Notes on a minibinder against a cupin-domain protein, one mutation trial at a time

The most distinctive residue of this site is a histidine on a loop, a polar, ring-bearing side chain at the edge of a surface that is otherwise mostly greasy. The target is a putative cupin domain-containing protein from leotiomyceta, and the binder is a 94-residue helical minibinder.

Target sequence: MGSAENQREVPRLEQPPTTGGSYVIPQLEGEVISIPGSKSVFRILTSAVQTDDTISVFSSGGALADAPGFHHHNEAHDVFIVTKGFVKLWNGDKCKIMGPGDFAYVPPGIIHNPQLLGPSTETFGLITPASWIDFFRHVSEPYGGIHYPESDDRNLAALLIPKVMAAKGRFDVHFHPHHVGAPVSEWDADDETLPDGCSPYYLRANKGPRWLLGGVLGALLLMLLL

Starting binder: SLFFYVLFLLFASDEDGMTKEDVLFVVKKVLENPKELDSVLDLLRETKKLGYIQSADFLALIRILEYIKENNANPSEEELEKMYEKYFKEEEKK

Here is the predicted structure of the unmutated complex.
């Protein structure tokens, strides 16, 4: 029974709705914000309002940007997924370079620090419980630029000090300014997928009997061009 | 940048403000990145002006960075310790 009432479309929204329900946010849309003077954007895709305080999801993008600093969460779990470019992630006692498709989990209590690498990086962050994402709302302002943020000639101290001081003690974000991060280690098994420009998405674009047709044909074409 | 590093260190500090360890750590970072001295000092001065932190440690940090800027100084670790103790005691008396 594929009745009309069972074929309801999911709305495509530029920002998360203020009421419940299912929706799709187009790529690079959402509640788009940026911390004054930072070189990254955050796009909130869902938060406590939509999820009854259970989960928040954001995307973050930038060129080479400053890492936010070593911190941990007492209750929150963080998930990071890279979709484009690279993230240098300190996660506990390790430091890894994450590329497209890579996944990281940070449990409560673990000191971590993500740094977006240039020239263009896009990532998702997932947070549970949902609420500490409001730290980003508190310290940021709406961002409407078509390019990643670069320079900011305003008096950043005057803009940010009142916001940051008002935020003390309100969010599950606990900085460790004296923490010394581990040096970058090799990805497990000496990962050859470190960036040469090839994306796993390209290799998985074709479905069907690709082991017979796509893979063999691709190899033959490369050999003919050599 | 060192600006955002110090900003979030101020966020992390208790109501009493910075510790000696915080002070010496920030100075060492500035000496390693001298181009960022002005932005860090502006941040600290704005924090002081607005009255958010007034501890002797915090005020000593400002005075150390002012000294480094005014004299184009590159003090050793031992000199930093002496400078900290001097300025901390002077600020504590107030």
């Amino acid at each position: 029974m594929g009745s009309a009432e069972n074929q309801r479309e999911v709305p495509r929204l530029e920002q998360p709705p203020t009421t419940g329900g299912s929706y799709v946010i187009p790529q690079l849309e959402g509640e788009v914000i940026s911390i004054p003077g930072s070189k990254s954007v955050f796009r909130i895709l869902t938060s406590a309002v939509q999820t009854d305080d259970t989960i928040s999801v954001f995307s973050s993008g930038g060129a080479l940007a400053d890492a936010p600093g070593f911190h941990h969460h007492n209750e929150a779990h963080d998930v990071f997924i890279v979709t484009k470019g690279f993230v240098k992630l300190w996660n506990g006692d390790k430091c890894k370079i994450m590329g497209p498709g890579d996944f990281a989990y940070v449990p409560p209590g673990i000191i971590h620090n993500p740094q977006l690498l240039g020239p263009s990086t896009e990532t998702f962050g997932l947070i549970t419980p949902a609420s500490w994402i409001d730290f980003f709302r508190h310290v940021s302002e709406p961002y409407g630029g078509i390019h990643y943020p670069e320079s900011d000639d305003r008096n950043l101290a005057a803009l940010l000090i009142p916001k940051v001081m008002a935020a003390k003690g309100r969010f599950d974000v606990h900085f460790h300014p004296h923490h010394v991060g581990a040096p970058v280690s090799e990805w497990d098994a000496d990962d050859e997928t470190l960036p040469d420009g090839c994306s796993p998405y390209y290799l998985r674009a074709n479905k069907g009997p690709r082991w017979l047709l796509g893979g063999v044909l691709g190899a033959l074409l490369l050999m003919l061009l050599l | 940048s060192l600006f955002f590093y110090v900003l979030f260190l101020l966020f992390a500090s208790d109501e009493d403000g910075m510790t000696k360890e915080d002070v010496l750590f920030v100075v060492k970072k500035v000496l390693e990145n001298p181009k960022e001295l002005d932005s860090v000092l502006d941040l600290l001065r704005e924090t002081k002006k607005l009255g958010y932190i007034q501890s002797a440690d915090f005020l000593a940090l400002i005075r150390i960075l002012e000294y480094i800027k005014e004299n184009n100084a590159n003090p050793s670790e031992e000199e930093l310790e002496k400078m900290y103790e001097k300025y901390f005691k002077e600020e504590e008396k107030k």

That histidine is the target's H178. In the starting design the binder's D22 hydrogen-bonds to it, with E21 and F25 alongside. The rest of the site is mainly a helical stretch of the target running from L156 to A167, rich in leucine, isoleucine, valine and alanine, plus loops carrying I35, D66, P68, K168, F175 and P177. Helix 1 of the binder covers much of this, and helix 3 and the loop after it cover the I161 to M165 part.

Everything here, structures and outcomes alike, comes from a structure prediction model; no assay has measured any of it. In each trial the mutation is made on the best design so far, called the parent.

1. The mutation is F3P. F3 sits in the binder's helix 1, with its ring against the target's L156, A157 and L160. For the F3P variant, binding to the target probably deteriorates, and by a wide margin, so the parent stays. P3 makes no lasting contact with the target, and the binder's F8 also loses F135. The likely reason is that proline is much smaller than phenylalanine and fits poorly in a helix.

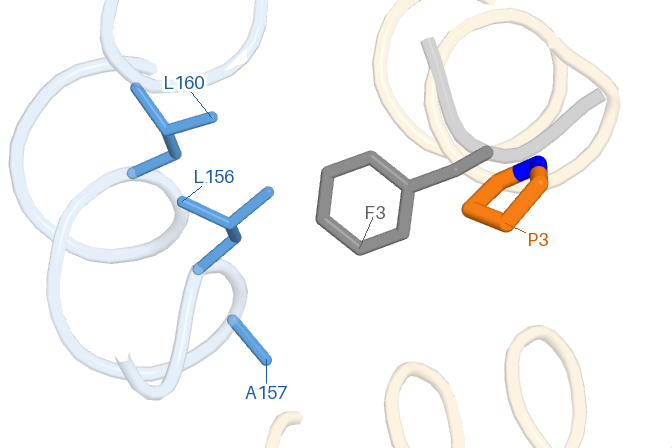
Close-up of F3P, with the old side chain in gray, the new one in orange and the target's L156, A157 and L160 in blue. These views use one predicted model apiece and draw its polar contacts as dashes; the discussion ignores those that don't recur across predictions.

2. The mutation is F3Q, at the same helix 1 position, where F3 covers L156, A157 and L160 of the target. When F3Q is introduced into the parent, predicted binding to the target declines sharply, and the parent is kept. Q3 only grazes L156 and A157 and no longer reaches L160, although the binder's E46 picks up I161. A polar amide is probably a poor substitute for a ring among nonpolar side chains.

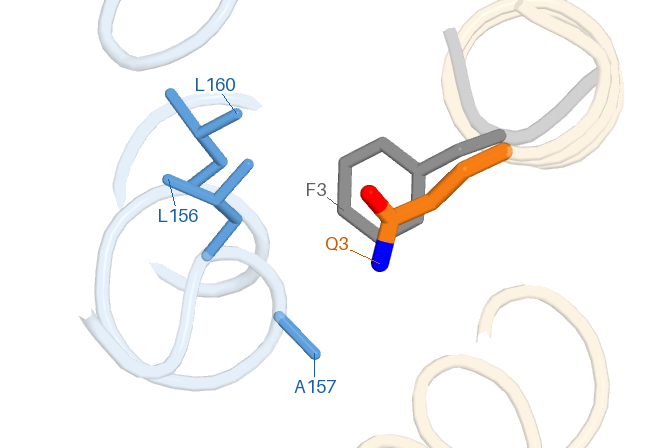
Close-up of F3Q beside the target's L156, A157 and L160.

3. The mutation is Y52F. Y52 lies in the loop after the binder's helix 3 and rests against I161, P162 and M165 of the target. Under Y52F, the predicted affinity of this binder does not move to any real degree, and the parent is unchanged. F52 touches the same three residues. The two side chains differ only by a hydroxyl, so the ring itself probably does the work here.

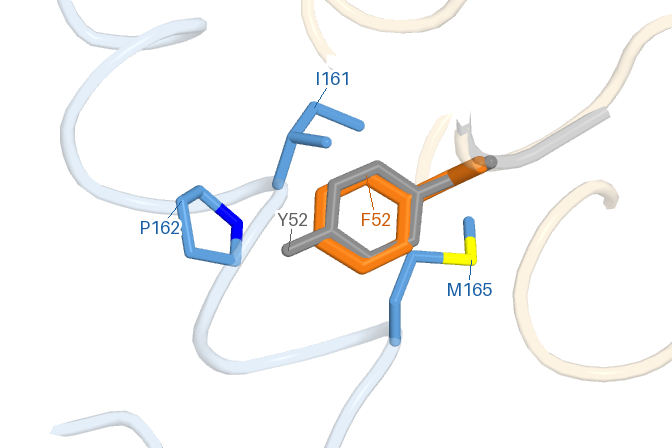
Close-up of Y52F beside the target's I161, P162 and M165.

4. Two mutations come together, F3A and L43Q. F3 covers L156, A157 and L160 of the target, while L43, in the binder's helix 3, sits against A157 and I161. Binding to the target is what is examined for the F3A, L43Q variant, and the predicted result is a large loss relative to the parent, which stays. The model does not place either new side chain reliably, so no new contacts can be read. Both changes remove nonpolar bulk, which probably hurts, but their shares cannot be separated.

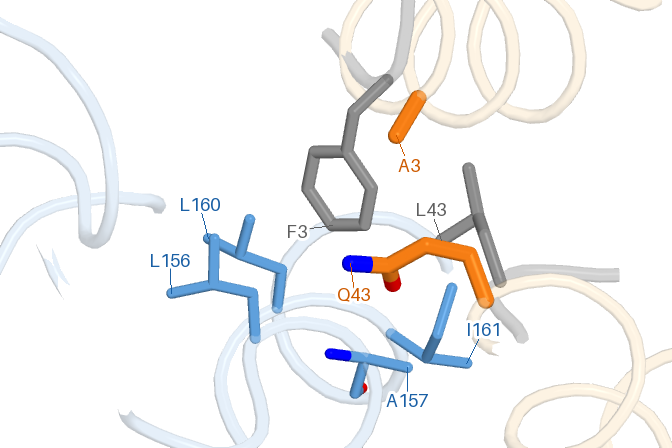
Close-up of L43Q and F3A beside the target's L156, A157, L160 and I161.

5. Two mutations again, L7S and E46N. L7, in helix 1, lies against the target's L160, I161 and V164; E46, in helix 3, lies against A157 and A158. Regarding the target, the L7S, E46N variant is predicted to be a much worse binder than the parent, which is retained. Neither new side chain has a trustworthy position. Putting a small polar serine among L160, I161 and V164 is a plausible cause, but E46N is not tested apart from it.

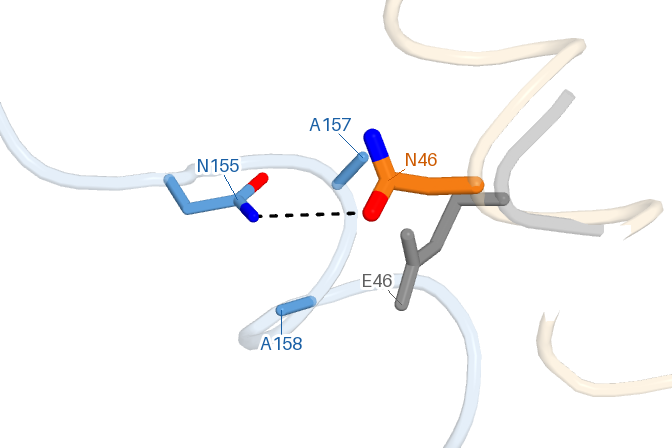
Close-up of E46N beside the target's N155, A157 and A158.

6. The mutation is L10K. L10 is in helix 1, its side chain against the target's M165 and its backbone hydrogen-bonded to K168. Once L10K is made, the binder is expected to grip the target far more loosely than the parent does, so the parent stands. The pose of K10 is too uncertain to list contacts. A positive charge beside nonpolar M165, and near the target's own K168, is probably unwelcome.

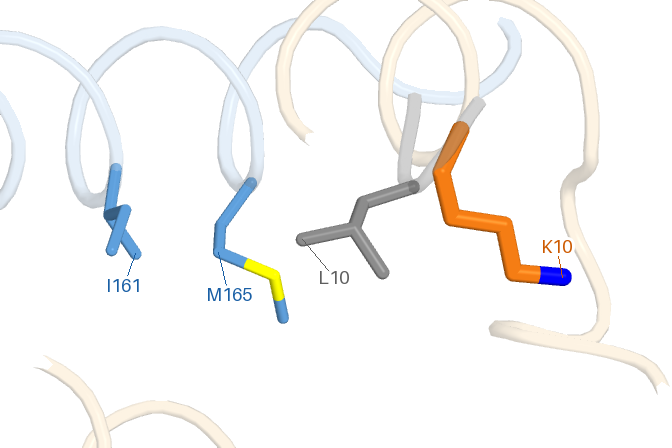
Close-up of L10K beside the target's I161 and M165.

7. The mutation is F3Y, back at the helix 1 ring that covers L156, A157 and L160 of the target. For the F3Y variant, binding to the target probably deteriorates, plainly though not drastically, and the parent remains. Y3 still touches L156 and its side chain hydrogen-bonds to the backbone of A157, but the contact with L160 is gone. The added hydroxyl probably costs more in this nonpolar spot than its hydrogen bond returns.

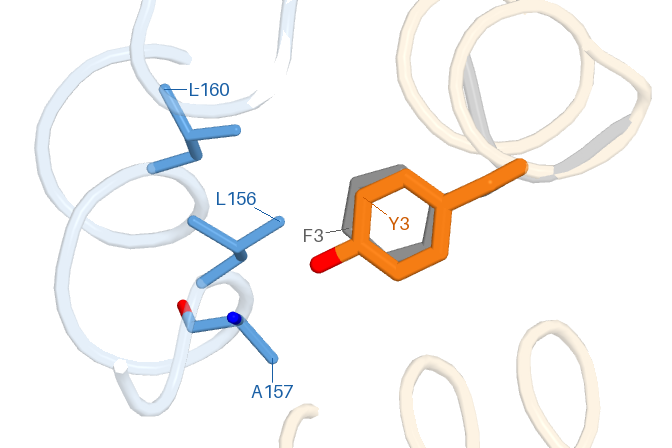
Close-up of F3Y beside the target's L156, A157 and L160.

8. Two mutations, F11T and S13T. F11, late in helix 1, touches F135, V164, A167, K168 and F175 of the target, and its backbone hydrogen-bonds to K168. S13, in the following loop, makes a backbone hydrogen bond to K168 too. When F11T and S13T are introduced into the parent, predicted binding to the target declines, and the parent is kept. T11 reaches only V164, T13 has no lasting contact, and L10 also loses its backbone bond to K168. Threonine is probably too small to fill the space of F11, though S13T may contribute.

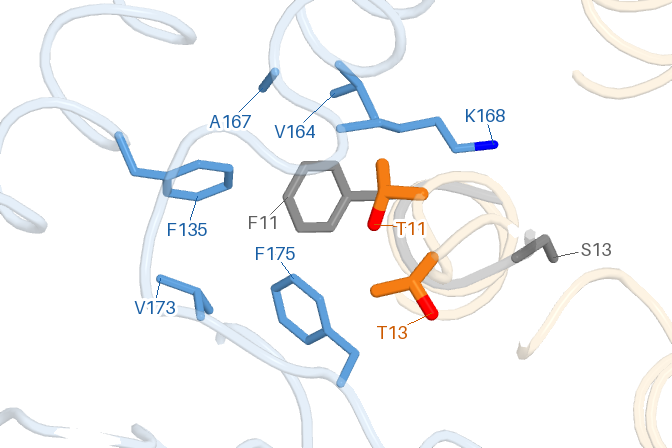
Close-up of F11T and S13T beside the target's F135, V164, A167, K168, V173 and F175.

9. Two mutations, A12H and L50M. A12, at the end of helix 1, just grazes the target's F175; L50, in helix 3, sits against I161 and P162. Under A12H and L50M, the predicted affinity of this binder moves downward, and the parent stays. Yet the contacts look richer: H12 hydrogen-bonds to the backbone of V173 and lies against F175, and M50 adds A158 to I161 and P162. Only E46's contact with A158 disappears. The contacts do not explain the loss, and neither mutation can be singled out.

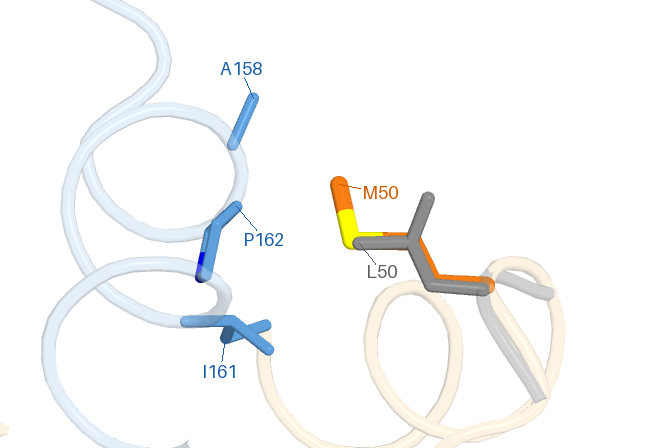
Close-up of L50M beside the target's A158, I161 and P162.

10. Two mutations, S1L and L10F. S1, at the binder's start, makes a backbone hydrogen bond to the target's D66; L10 touches M165 and makes a backbone hydrogen bond to K168. Binding to the target is what is examined for the S1L, L10F variant, and the predicted result is a loss relative to the parent, which is retained. L1 keeps its backbone bond and now leans on D66, while F10 keeps its backbone bond but loses M165. That lost contact may matter, as may a nonpolar leucine beside an acid; the pair is not separated.

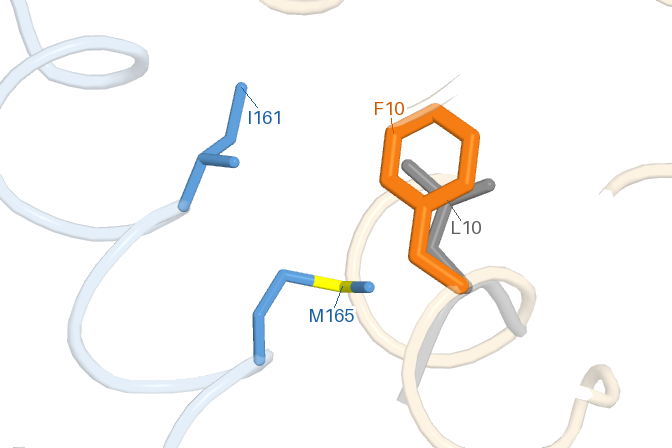
Close-up of L10F beside the target's I161 and M165.

11. The mutation is F11M. F11 touches the target's F135, V164, A167, K168 and F175, with a backbone hydrogen bond to K168. Regarding the target, the F11M variant is predicted to be a better binder than the parent, and it becomes the new parent. M11 keeps F135, V164, A167 and F175 but gives up both the contact and the backbone bond with K168. Methionine is nonpolar and flexible, which may suit this mixed pocket, but the contacts alone do not account for the gain.

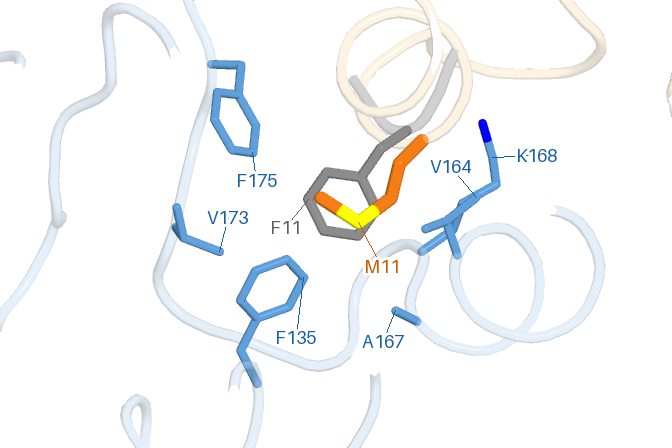
Close-up of F11M beside the target's F135, V164, A167, K168, V173 and F175.

12. The mutation is L50R, made on the design carrying M11. L50, in helix 3, sits against I161 and P162 of the target. Once L50R is made, the binder is expected to grip the target more tightly than the parent does, and the variant takes over as parent. R50 keeps only P162. E46 gains I161, while F3 loses A157 and I53 loses M165. Contacts are fewer overall, so they do not explain the gain; perhaps arginine's long chain can stay by P162 while its charge meets water.

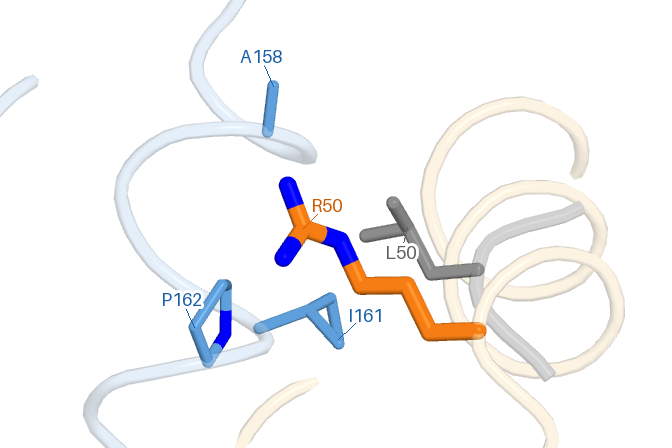
Close-up of L50R beside the target's A158, I161 and P162.

13. The mutation is T47I. T47, in helix 3, just grazes the target's I161 and M165. For the T47I variant, binding to the target probably deteriorates, and heavily, so the parent stays. I47 now sits firmly against I161, and L10 and D14 gain backbone hydrogen bonds to K168, with A12 meeting F175. In exchange, L7 loses I161, F8 loses P68 and E46 loses A158. The new contact may come at the expense of its neighbors, though that hardly explains so large a drop.

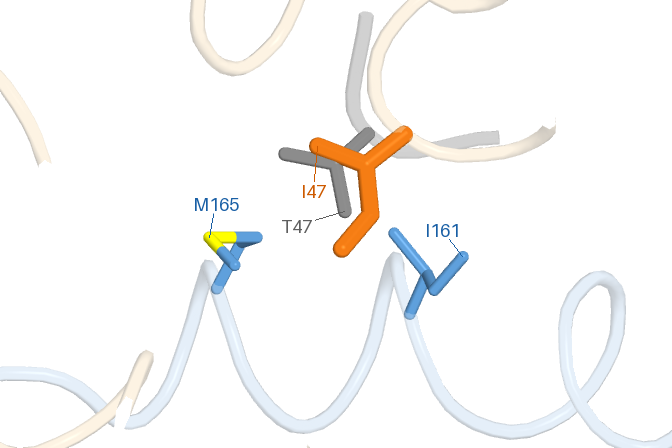
Close-up of T47I beside the target's I161 and M165.

14. Two mutations, D42S and T47A, both in helix 3. D42 brushes the target's A157, and T47 brushes I161 and M165. When D42S and T47A are introduced into the parent, predicted binding to the target declines, and the parent is kept. S42 grazes N155 and A157, and A47 settles against I161. F3 regains A157, L10 regains M165 and A12 meets F175, but L7 loses I161 and F8 loses P68. Those two losses also accompany T47I, so they may matter; the contacts give no firmer answer.

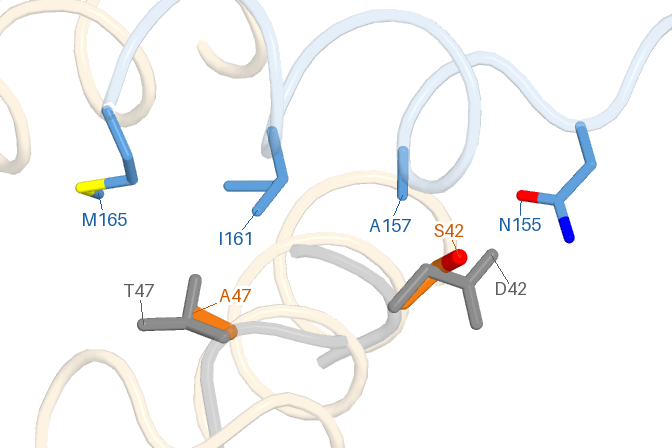
Close-up of T47A and D42S beside the target's N155, A157, I161 and M165.

15. Two mutations, Y5Q and S13L. Y5, in helix 1, rests against the target's P177, and its side chain hydrogen-bonds to that residue's backbone. S13 makes a backbone hydrogen bond to K168. Under Y5Q and S13L, the predicted affinity of this binder moves upward, and the variant becomes the parent. Q5 keeps the hydrogen bond but not the ring's contact with P177; L13 keeps its backbone bond, and M11 gains one to K168. That extra bond may help, but the two mutations are not separated.

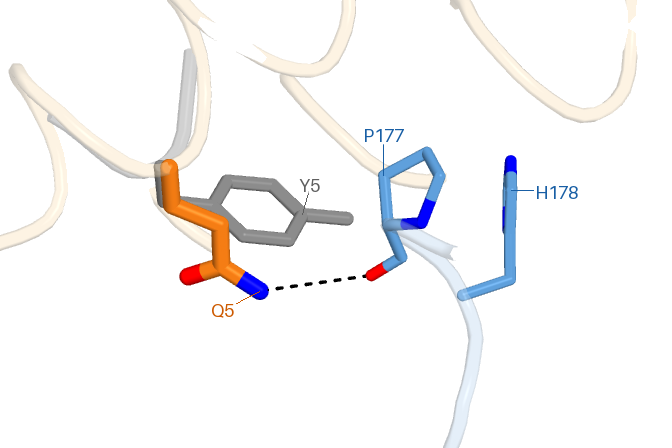
Close-up of Y5Q beside the target's P177 and H178.

16. The mutation is L13W. L13, in the loop after helix 1, makes a backbone hydrogen bond to the target's K168. Binding to the target is what is examined for the L13W variant, and the predicted result is a loss relative to the parent, which stands. W13 has no lasting contact with the target, and M11 loses its backbone bond to K168 as well. Tryptophan's bulk probably disturbs this loop.

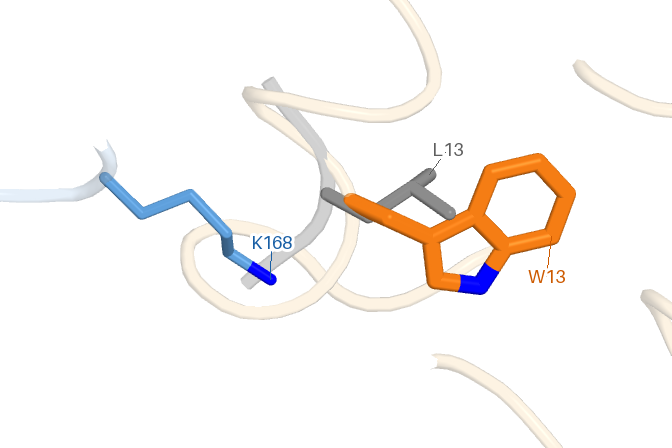
Close-up of L13W beside the target's K168.

The overall best is therefore the design from trial 15, carrying F11M, L50R, Y5Q and S13L. It is predicted to bind far better than the starting design, with a confidently modelled interface.

Final binder: SLFFQVLFLLMALDEDGMTKEDVLFVVKKVLENPKELDSVLDLLRETKKRGYIQSADFLALIRILEYIKENNANPSEEELEKMYEKYFKEEEKK

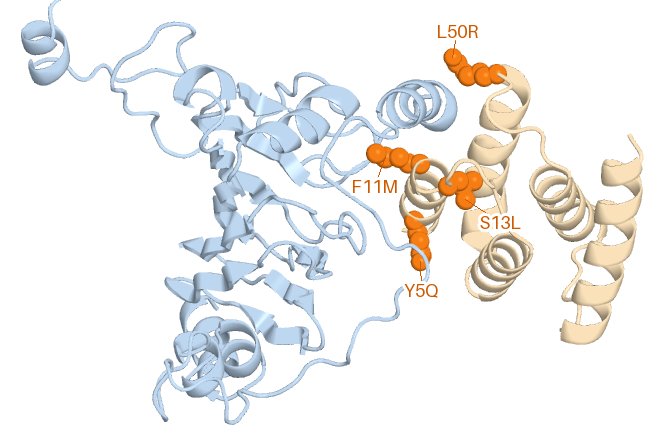
The whole final complex, with the target in pale blue, the binder in pale orange and the side chains changed from the start (Y5Q, F11M, S13L and L50R) as orange spheres.

What this target wants from a binder, as far as the predictions go, is a nonpolar helix 1 against its L156 to A167 stretch. Position 3 is the clearest case: phenylalanine is favored over proline, glutamine and tyrosine, and alanine also fares badly, though only alongside L43Q. Position 10 favors leucine over lysine. Position 11 favors methionine over phenylalanine, while threonine does poorly in company with S13T. Leucines at 7 and 43 look worth keeping, but their replacements were only tried in pairs.

Around the edges the needs differ. Position 50 favors arginine over leucine, and position 52 accepts tyrosine or phenylalanine equally. Position 47 is best left as threonine: isoleucine is heavily disfavored, and alanine, tried with D42S, is no help. At 13, leucine is favored over tryptophan, seemingly because the backbone bonds to K168 survive. Glutamine at 5 comes with that leucine, so its own value is open. The contacts of E21, D22 and F25 with H178 were never varied, so keeping them is the cautious choice.

The things to avoid are polar or charged groups facing the target's leucines, isoleucines and M165, and bulk that costs backbone bonds to K168. An added contact is also no guarantee, since A12H with L50M and T47I each gain some and are still predicted to bind worse.